Editing a nanobody against a Micrococcales N-acetyltransferase domain

The target is an N-acetyltransferase domain-containing protein from Micrococcales, possibly a single domain of it: MIEREDQLIGDVMLRIEDGWAQAEVAEQGRGVQAELGWTLDPAHQGRGYATEALRAVIGACFTQLGLRRVHAGCFAANEPSWRVMERLGMRREEHSRKTGLHRSGEWMDGMNYGLLAEEWRG

The starting binder is a nanobody of 119 residues: EVQLVESGGGVVQPGGSLRLSCAASGSTFNILNMAWYRQAPGKQRELVALITRAGFRVSADSVKGRFTISRVNAKDTVYLQMNSLRPEDTALYYCYMEQRVDDEDRDYWGQGTLVTVSS

Structure prediction before any mutation:
């Protein structure tokens, strides 16, 4: 949830996840990454609020929580969202065909972006 | 040098509320992000909520709608209002603040305040 002066600007989800790991090393993969998600109130889009809030959260993930990786997805048609991820230095890792059910009832393409701790510059 | 002191922890029943406070003292200019983290026994530390200098607030999904972070810049103080508390919120809660000094970011942690939610 992103708020300023008690006004809801948007929503941020941070979910700690296990990495994919072979069974023999599963303990080494526990809680090593995070999925990020956000939405913005349409009245506040384009003002850089998502970028600023997400930069702070990514910094917390890498510097204070010691996570190895963060990732986030959005519909491919949601250019504002994936442009935020590109501005944050995240890499497009996947464009998937019709994996997301949109509120219109249509299944739409998705994109997923990732960032490794060693790639983070602040 | 900055020191952080938390207060407000305690024992409450499920559904109860607590308000945590954390005040910074010392050379407290240019405090940037403030946050609350928590760690339960046997679990890794997690981010609970973060507030930027500009006042943007972010909460973890697990506490969304129940916990609210706020800050008073003139007092270099951060708060966490915790409502609708659940047993799984039981943890040691740590205050965190980031300071920019010249070209460096410095991290400060409190010693933690214990929150126990039990019947």
């Amino acid at each position: 949830m992103i708020e300023r002066e008690d006004q809801l600007i948007g929503d941020v989800m941070l979910r700690i996840e296990d990495g994919w790991a072979q069974a023999e090393v599963a303990e080494q993969g526990r809680g090593v990454q995070a999925e990020l998600g956000w939405t913005l109130d349409p009245a506040h889009q384009g003002r850089g609020y998502a970028t600023e809030a997400l930069r702070a959260v990514i910094g917390a993930c890498f510097t204070q929580l010691g996570l190895r990786r963060v990732h986030a997805g959005c519909f491919a048609a949601n250019e504002p969202s994936w442009r935020v991820m590109e501005r944050l230095g995240m890499r497009r890792e996947e464009h998937s065909r019709k994996t997301g059910l949109h509120r219109s009832g249509e299944w739409m393409d998705g994109m997923n972006y990732g960032l490794l701790a060693e790639e983070w510059r602040g | 040098e900055v020191q952080l002191v938390e207060s407000g922890g305690g024992v409450v029943q499920p559904g109860g509320s607590l308000r945590l406070s954390c005040a910074a003292s010392g050379s407290t200019f240019n405090i940037l992000n403030m946050a609350w983290y928590r760690q339960a026994p046997g679990k890794q530390r997690e981010l609970v909520a973060l507030i930027t200098r500009a006042g943007f607030r972010v909460s973890a999904d697990s506490v969304k709608g129940r916990f609210t972070i706020s800050r008073v810049n003139a007092k270099d103080t951060v708060y966490l209002q915790m409502n609708s508390l659940r047993p799984e919120d039981t943890a040691l809660y740590y205050c965190y603040m980031e300071q920019r000094v010249d070209d460096e970011d410095r991290d400060y942690w409190g010693q933690g305040t214990l929150v126990t939610v039990s019947s």

The site is a helical surface of the target, running from Y49 to L65, and the neighboring strand from G10 to I16. The helical side offers a largely nonpolar patch at A53, A56, V57 and A60, flanked by E52 and Q64. All structures and outcomes here are computational predictions, not measurements, including whether an edit strengthens binding, weakens it or leaves it alone. Both chains are numbered sequentially, so nanobody positions may differ from standard antibody numbering.

In the starting model, the binder's CDR2 lies across the site: L50 rests on target A56, V58 on target V12 and V57, and F56 and R57 reach toward the target's N-terminus. Binder Y37, Y96, D107 and W109 gather around target Q64, while binder D61 forms a salt bridge with target R15. Edits are always to the binder, and each variant is compared with the working design, the best one so far.

F56→K, in CDR2, is strongly disfavored by the calculation. The phenylalanine lies against target R4, I9, Y49 and E52, and with lysine the model no longer places the binder reliably. Lysine might in principle pair with E52, but burying a charge beside I9 and Y49 probably costs more than that would repay.

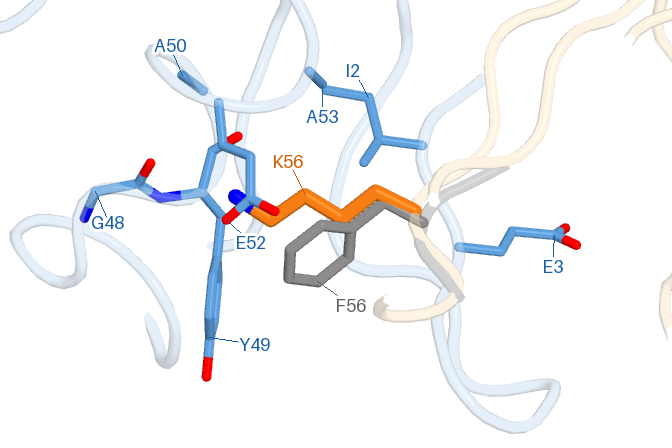
F56→K laid onto the earlier pose near target E3, Y49, E52 and A53, with the old side chain gray, the new one orange and target residues blue. Here and below, any dashes link polar atoms that lie close in one sampled model; only those that persist from model to model count as bonds in the text.

The pair L50→E and D107→N comes out far behind in the prediction. L50 in CDR2 covers target A56, and D107 in CDR3 hydrogen bonds to target Q64; the variant has no dependable pose. A carboxylate against alanine is the likelier problem, since asparagine can still hydrogen bond, but the pair does not separate the two effects.

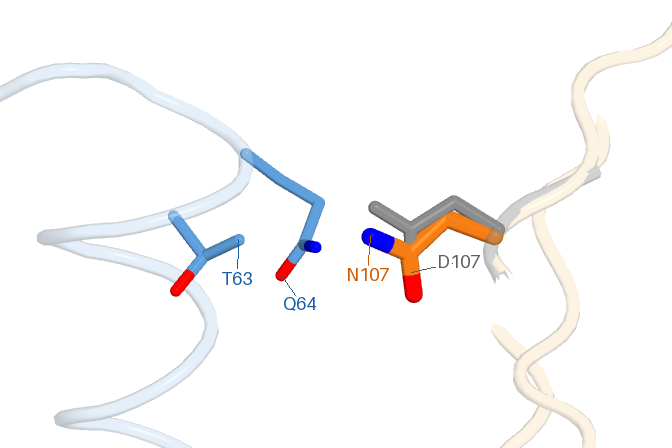
D107→N laid onto the earlier pose beside target T63 and Q64.

With R57→I and V58→I together in CDR2, predicted affinity falls sharply. R57 makes a salt bridge to target D6 and a main-chain hydrogen bond to target E3, while V58 sits on target V12 and V57. The variant's docking is uncertain. It removes a charge and adds bulk at a nonpolar contact, and either could matter.

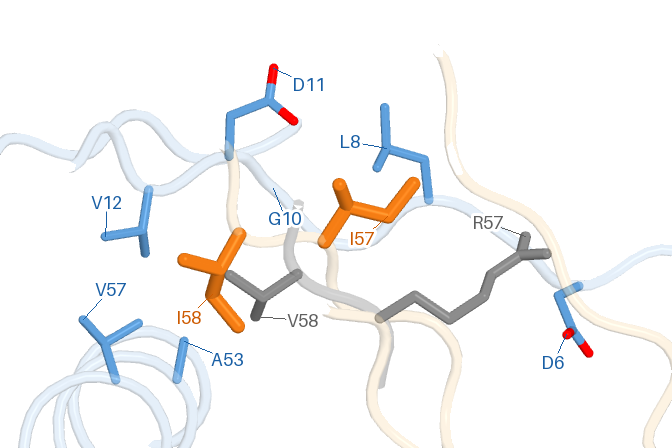
R57→I and V58→I with target D6, D11, V12, A53 and V57.

R57→Y alone also lands far behind in the prediction, without a settled binding mode. Tyrosine keeps the main-chain groups that could bond to target E3, but it has no positive charge for target D6. That points to the arginine side chain as the important loss.

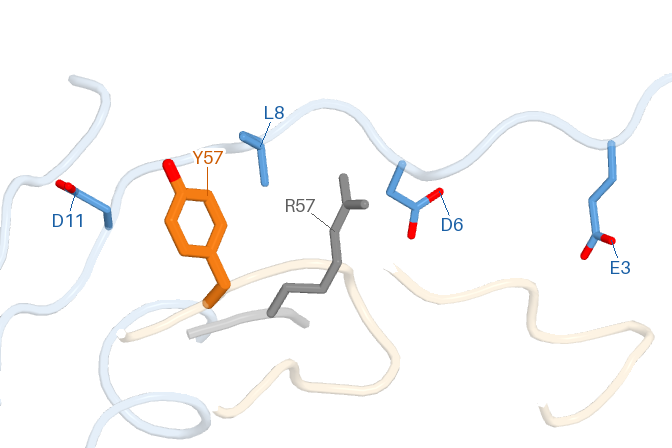
R57→Y with target E3, D6, L8 and D11.

The calculation heavily disfavors T52→H. This CDR2 threonine only grazes target E52 and A56, yet the histidine variant cannot be placed with confidence. So light a contact explains little, though an imidazole ring may be too large to fit against the helix.

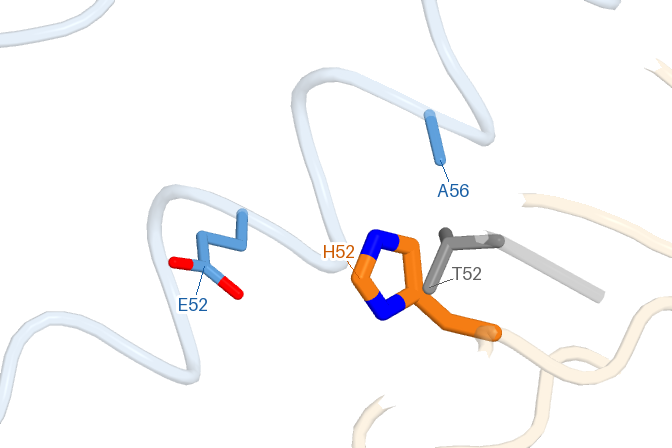
T52→H with target E52 and A56.

R57→V brings a large fall in predicted affinity, and the pose becomes unreliable. Valine is short and nonpolar, with no way to replace the salt bridge to target D6. Since both a large ring and a small branched group fare badly, size alone is an unlikely explanation.

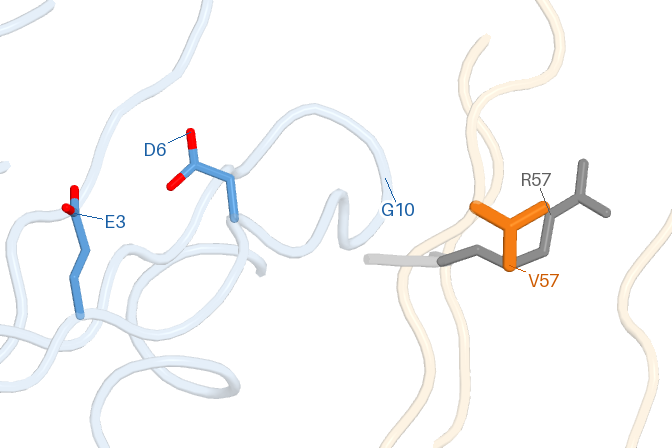
R57→V with target E3, D6 and G10.

For R57→L, the prediction is again much worse than for the working design. Leucine mimics part of arginine's hydrocarbon stem, but no clear complex emerges. The charged tip that meets target D6 seems to be what this acidic stretch needs.

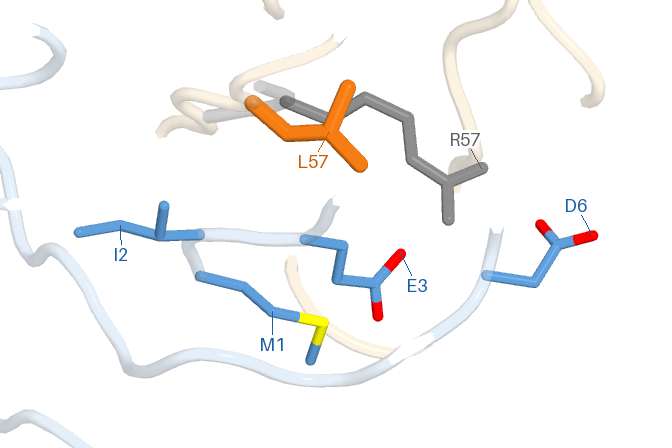
R57→L laid onto the earlier pose near target M1, I2, E3 and D6.

N33→R in CDR1, combined with T52→S in CDR2, is disfavored by a wide margin in the calculation. Both original residues brush target A56, with T52 also near target E52, and the variant has no trustworthy pose. Arginine adds bulk and charge while serine gives up a methyl group; neither can be singled out.

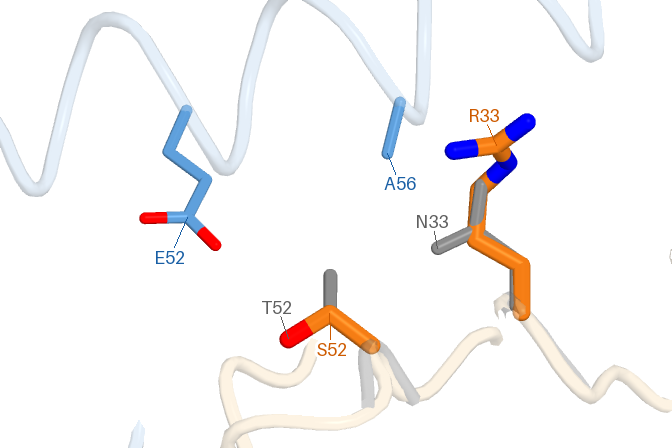
N33→R and T52→S laid onto the earlier pose near target E52 and A56.

Predicted affinity drops steeply for R57→N with D107→Y. The original residues supply the salt bridge to target D6 and a hydrogen bond to target Q64, and the new contacts cannot be read reliably. Losing the arginine could suffice, given the single edits there, so this says little about tyrosine at 107.

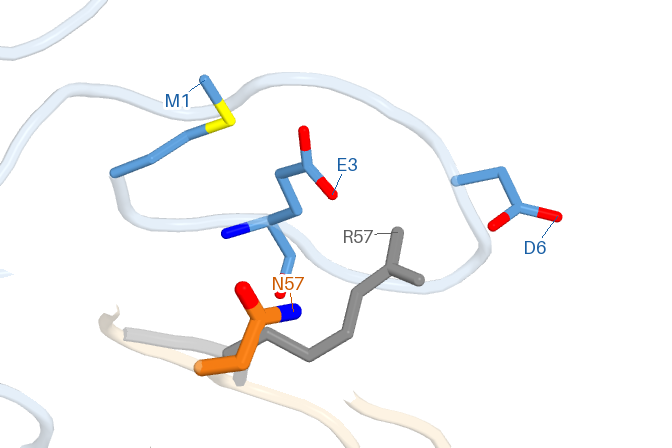
R57→N laid onto the earlier pose near target M1, E3 and D6.

N33→L on its own comes out a long way behind in the prediction, with the binder's position unresolved. Leucine would seem a reasonable neighbor for target A56, which the asparagine hardly reaches, so the contacts do not account for this. The asparagine may help shape the binder's own loops.

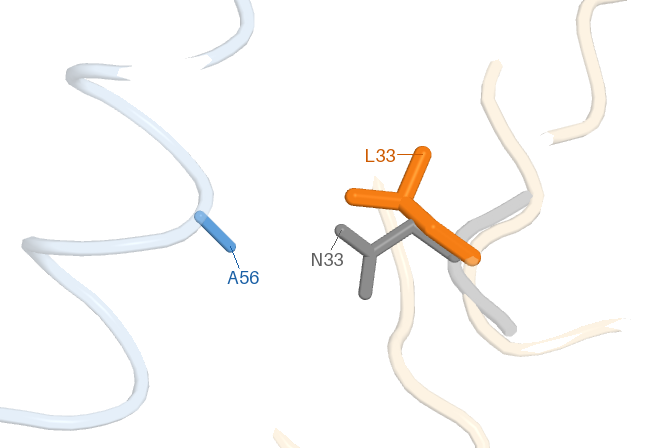
N33→L laid onto the earlier pose near target A56.

L50→Q is likewise strongly disfavored by the calculation. The leucine's contact with target A56 gives way to an ill-defined complex. Glutamine is neutral and similar in size, which suggests that polarity itself is unwelcome on this patch, in keeping with the earlier variant carrying glutamate.

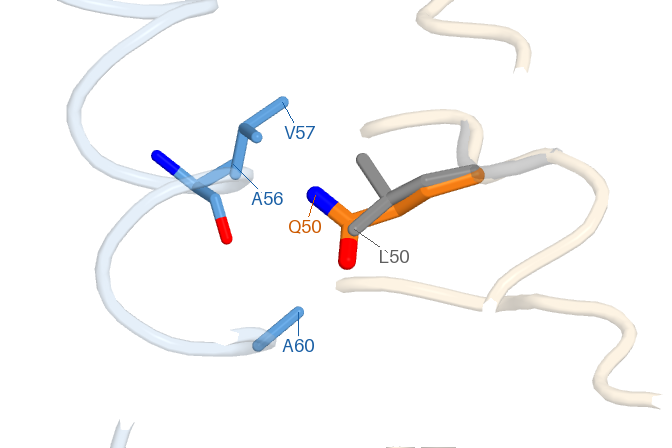
L50→Q laid onto the earlier pose near target A56, V57 and A60.

With F56→Y, predicted affinity falls a long way. The ring that meets target R4, I9, Y49 and E52 gains only a hydroxyl, yet the model loses its hold on the pose. As with lysine, a polar tip may be hard to accommodate here. The starting sequence remains the working design.

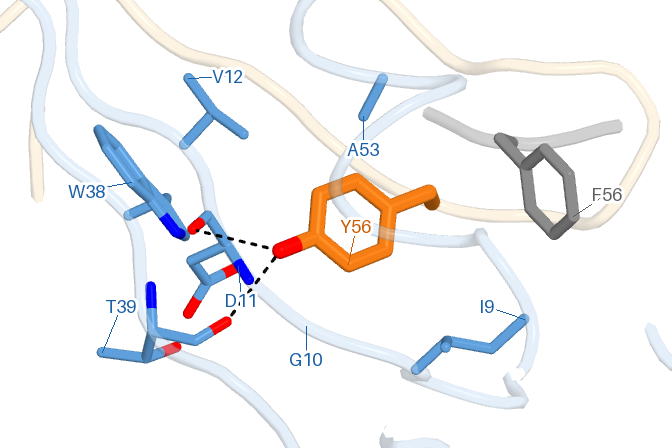
F56→Y with target I9, G10, D11, V12, W38, T39 and A53.

R100→K, in CDR3, comes out ahead in the prediction. Neither arginine nor lysine makes a consistent contact with the target, and the positive charge is retained. The interface therefore offers no explanation, although an indirect effect on the loop is possible. This variant becomes the working design.

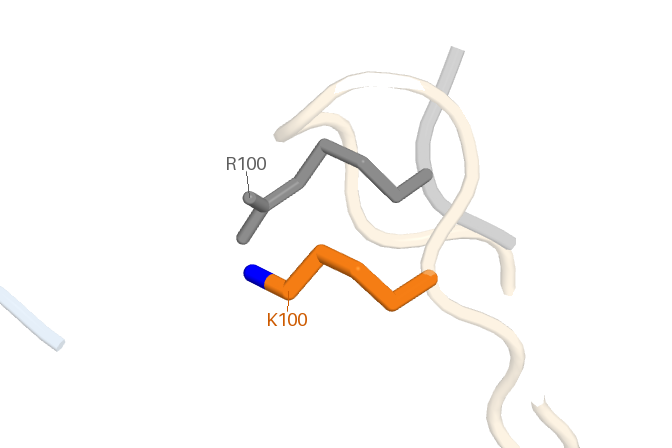
R100→K, with no target residue near enough to be drawn.

Adding A54→S and S59→F, both in CDR2, is favored by the calculation. A54 only skims target I9 and E52, whereas S54 rests against target Y49 and hydrogen bonds to E52. Position 59 makes main-chain hydrogen bonds to target V12 and L14 as either serine or phenylalanine, in the manner of paired β-strands. The new bond from S54 is the visible gain, but phenylalanine also suits a strand conformation, and neither edit is tested alone. Both join K100 in the working design.

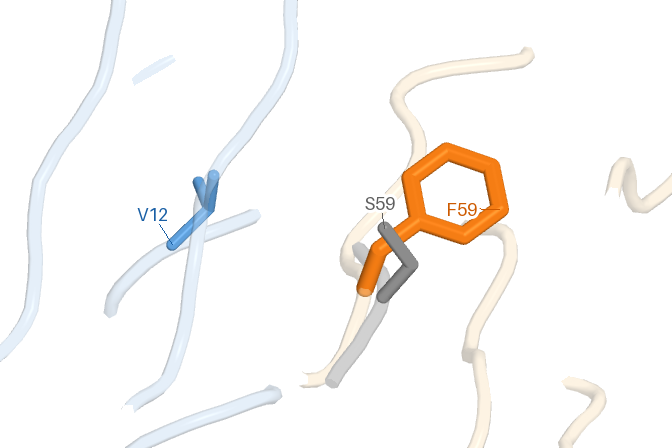
S59→F beside target V12.

On that background, F56→M makes predicted affinity rise. The phenylalanine by now sits differently than in the starting model, touching target I9, G10, D11, V12, L40, Y49, A50 and A53. Methionine keeps I9, G10, L40, Y49 and A53. Its flexible, nonpolar chain may fit between strand and helix with less crowding, while avoiding the polar tips of lysine and tyrosine, although those were tried on the starting sequence. The edit is kept.

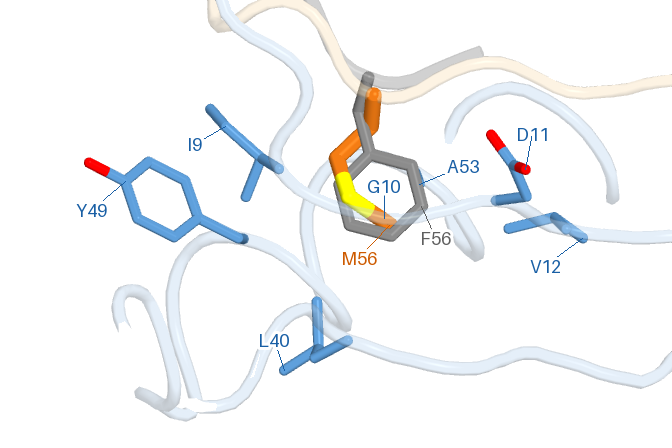
F56→M with target I9, G10, D11, V12, L40, Y49 and A53.

The best design overall carries A54→S, F56→M, S59→F and R100→K, and comes out far ahead of the start in the prediction: EVQLVESGGGVVQPGGSLRLSCAASGSTFNILNMAWYRQAPGKQRELVALITRSGMRVFADSVKGRFTISRVNAKDTVYLQMNSLRPEDTALYYCYMEQKVDDEDRDYWGQGTLVTVSS

Its modelled interface is well defined. Binder R57 now forms its salt bridge with target D11 and its main-chain bond with target V12, extending the strand pairing made by binder F59 and D61. Binder T52 lies against target E52 and A53.

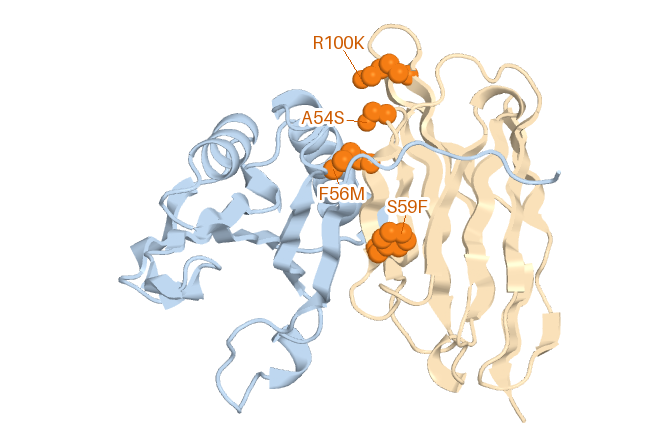
The whole final complex, with the target pale blue, the binder pale orange and side chains that differ from the start as orange spheres.

For this target, the predictions favor a CDR2 that pairs its main chain with target V12 and L14 and turns nonpolar side chains toward the helix: leucine at 50 over target A56, valine at 58 against target V12 and V57, and methionine at 56 between target I9, L40, Y49 and A53. They favor arginine at 57 beside a target aspartate and, as a pair, serine at 54 near target E52 with phenylalanine at 59. Binder Y37, Y96, D107 and W109 surround target Q64 in both the starting and final models, though none is tested alone, and lysine at 100 is favored without a direct contact. On the same computed evidence, avoid polar or charged ends at 50 and 56, neutral replacements for R57, and bulkier residues at 33 and 52.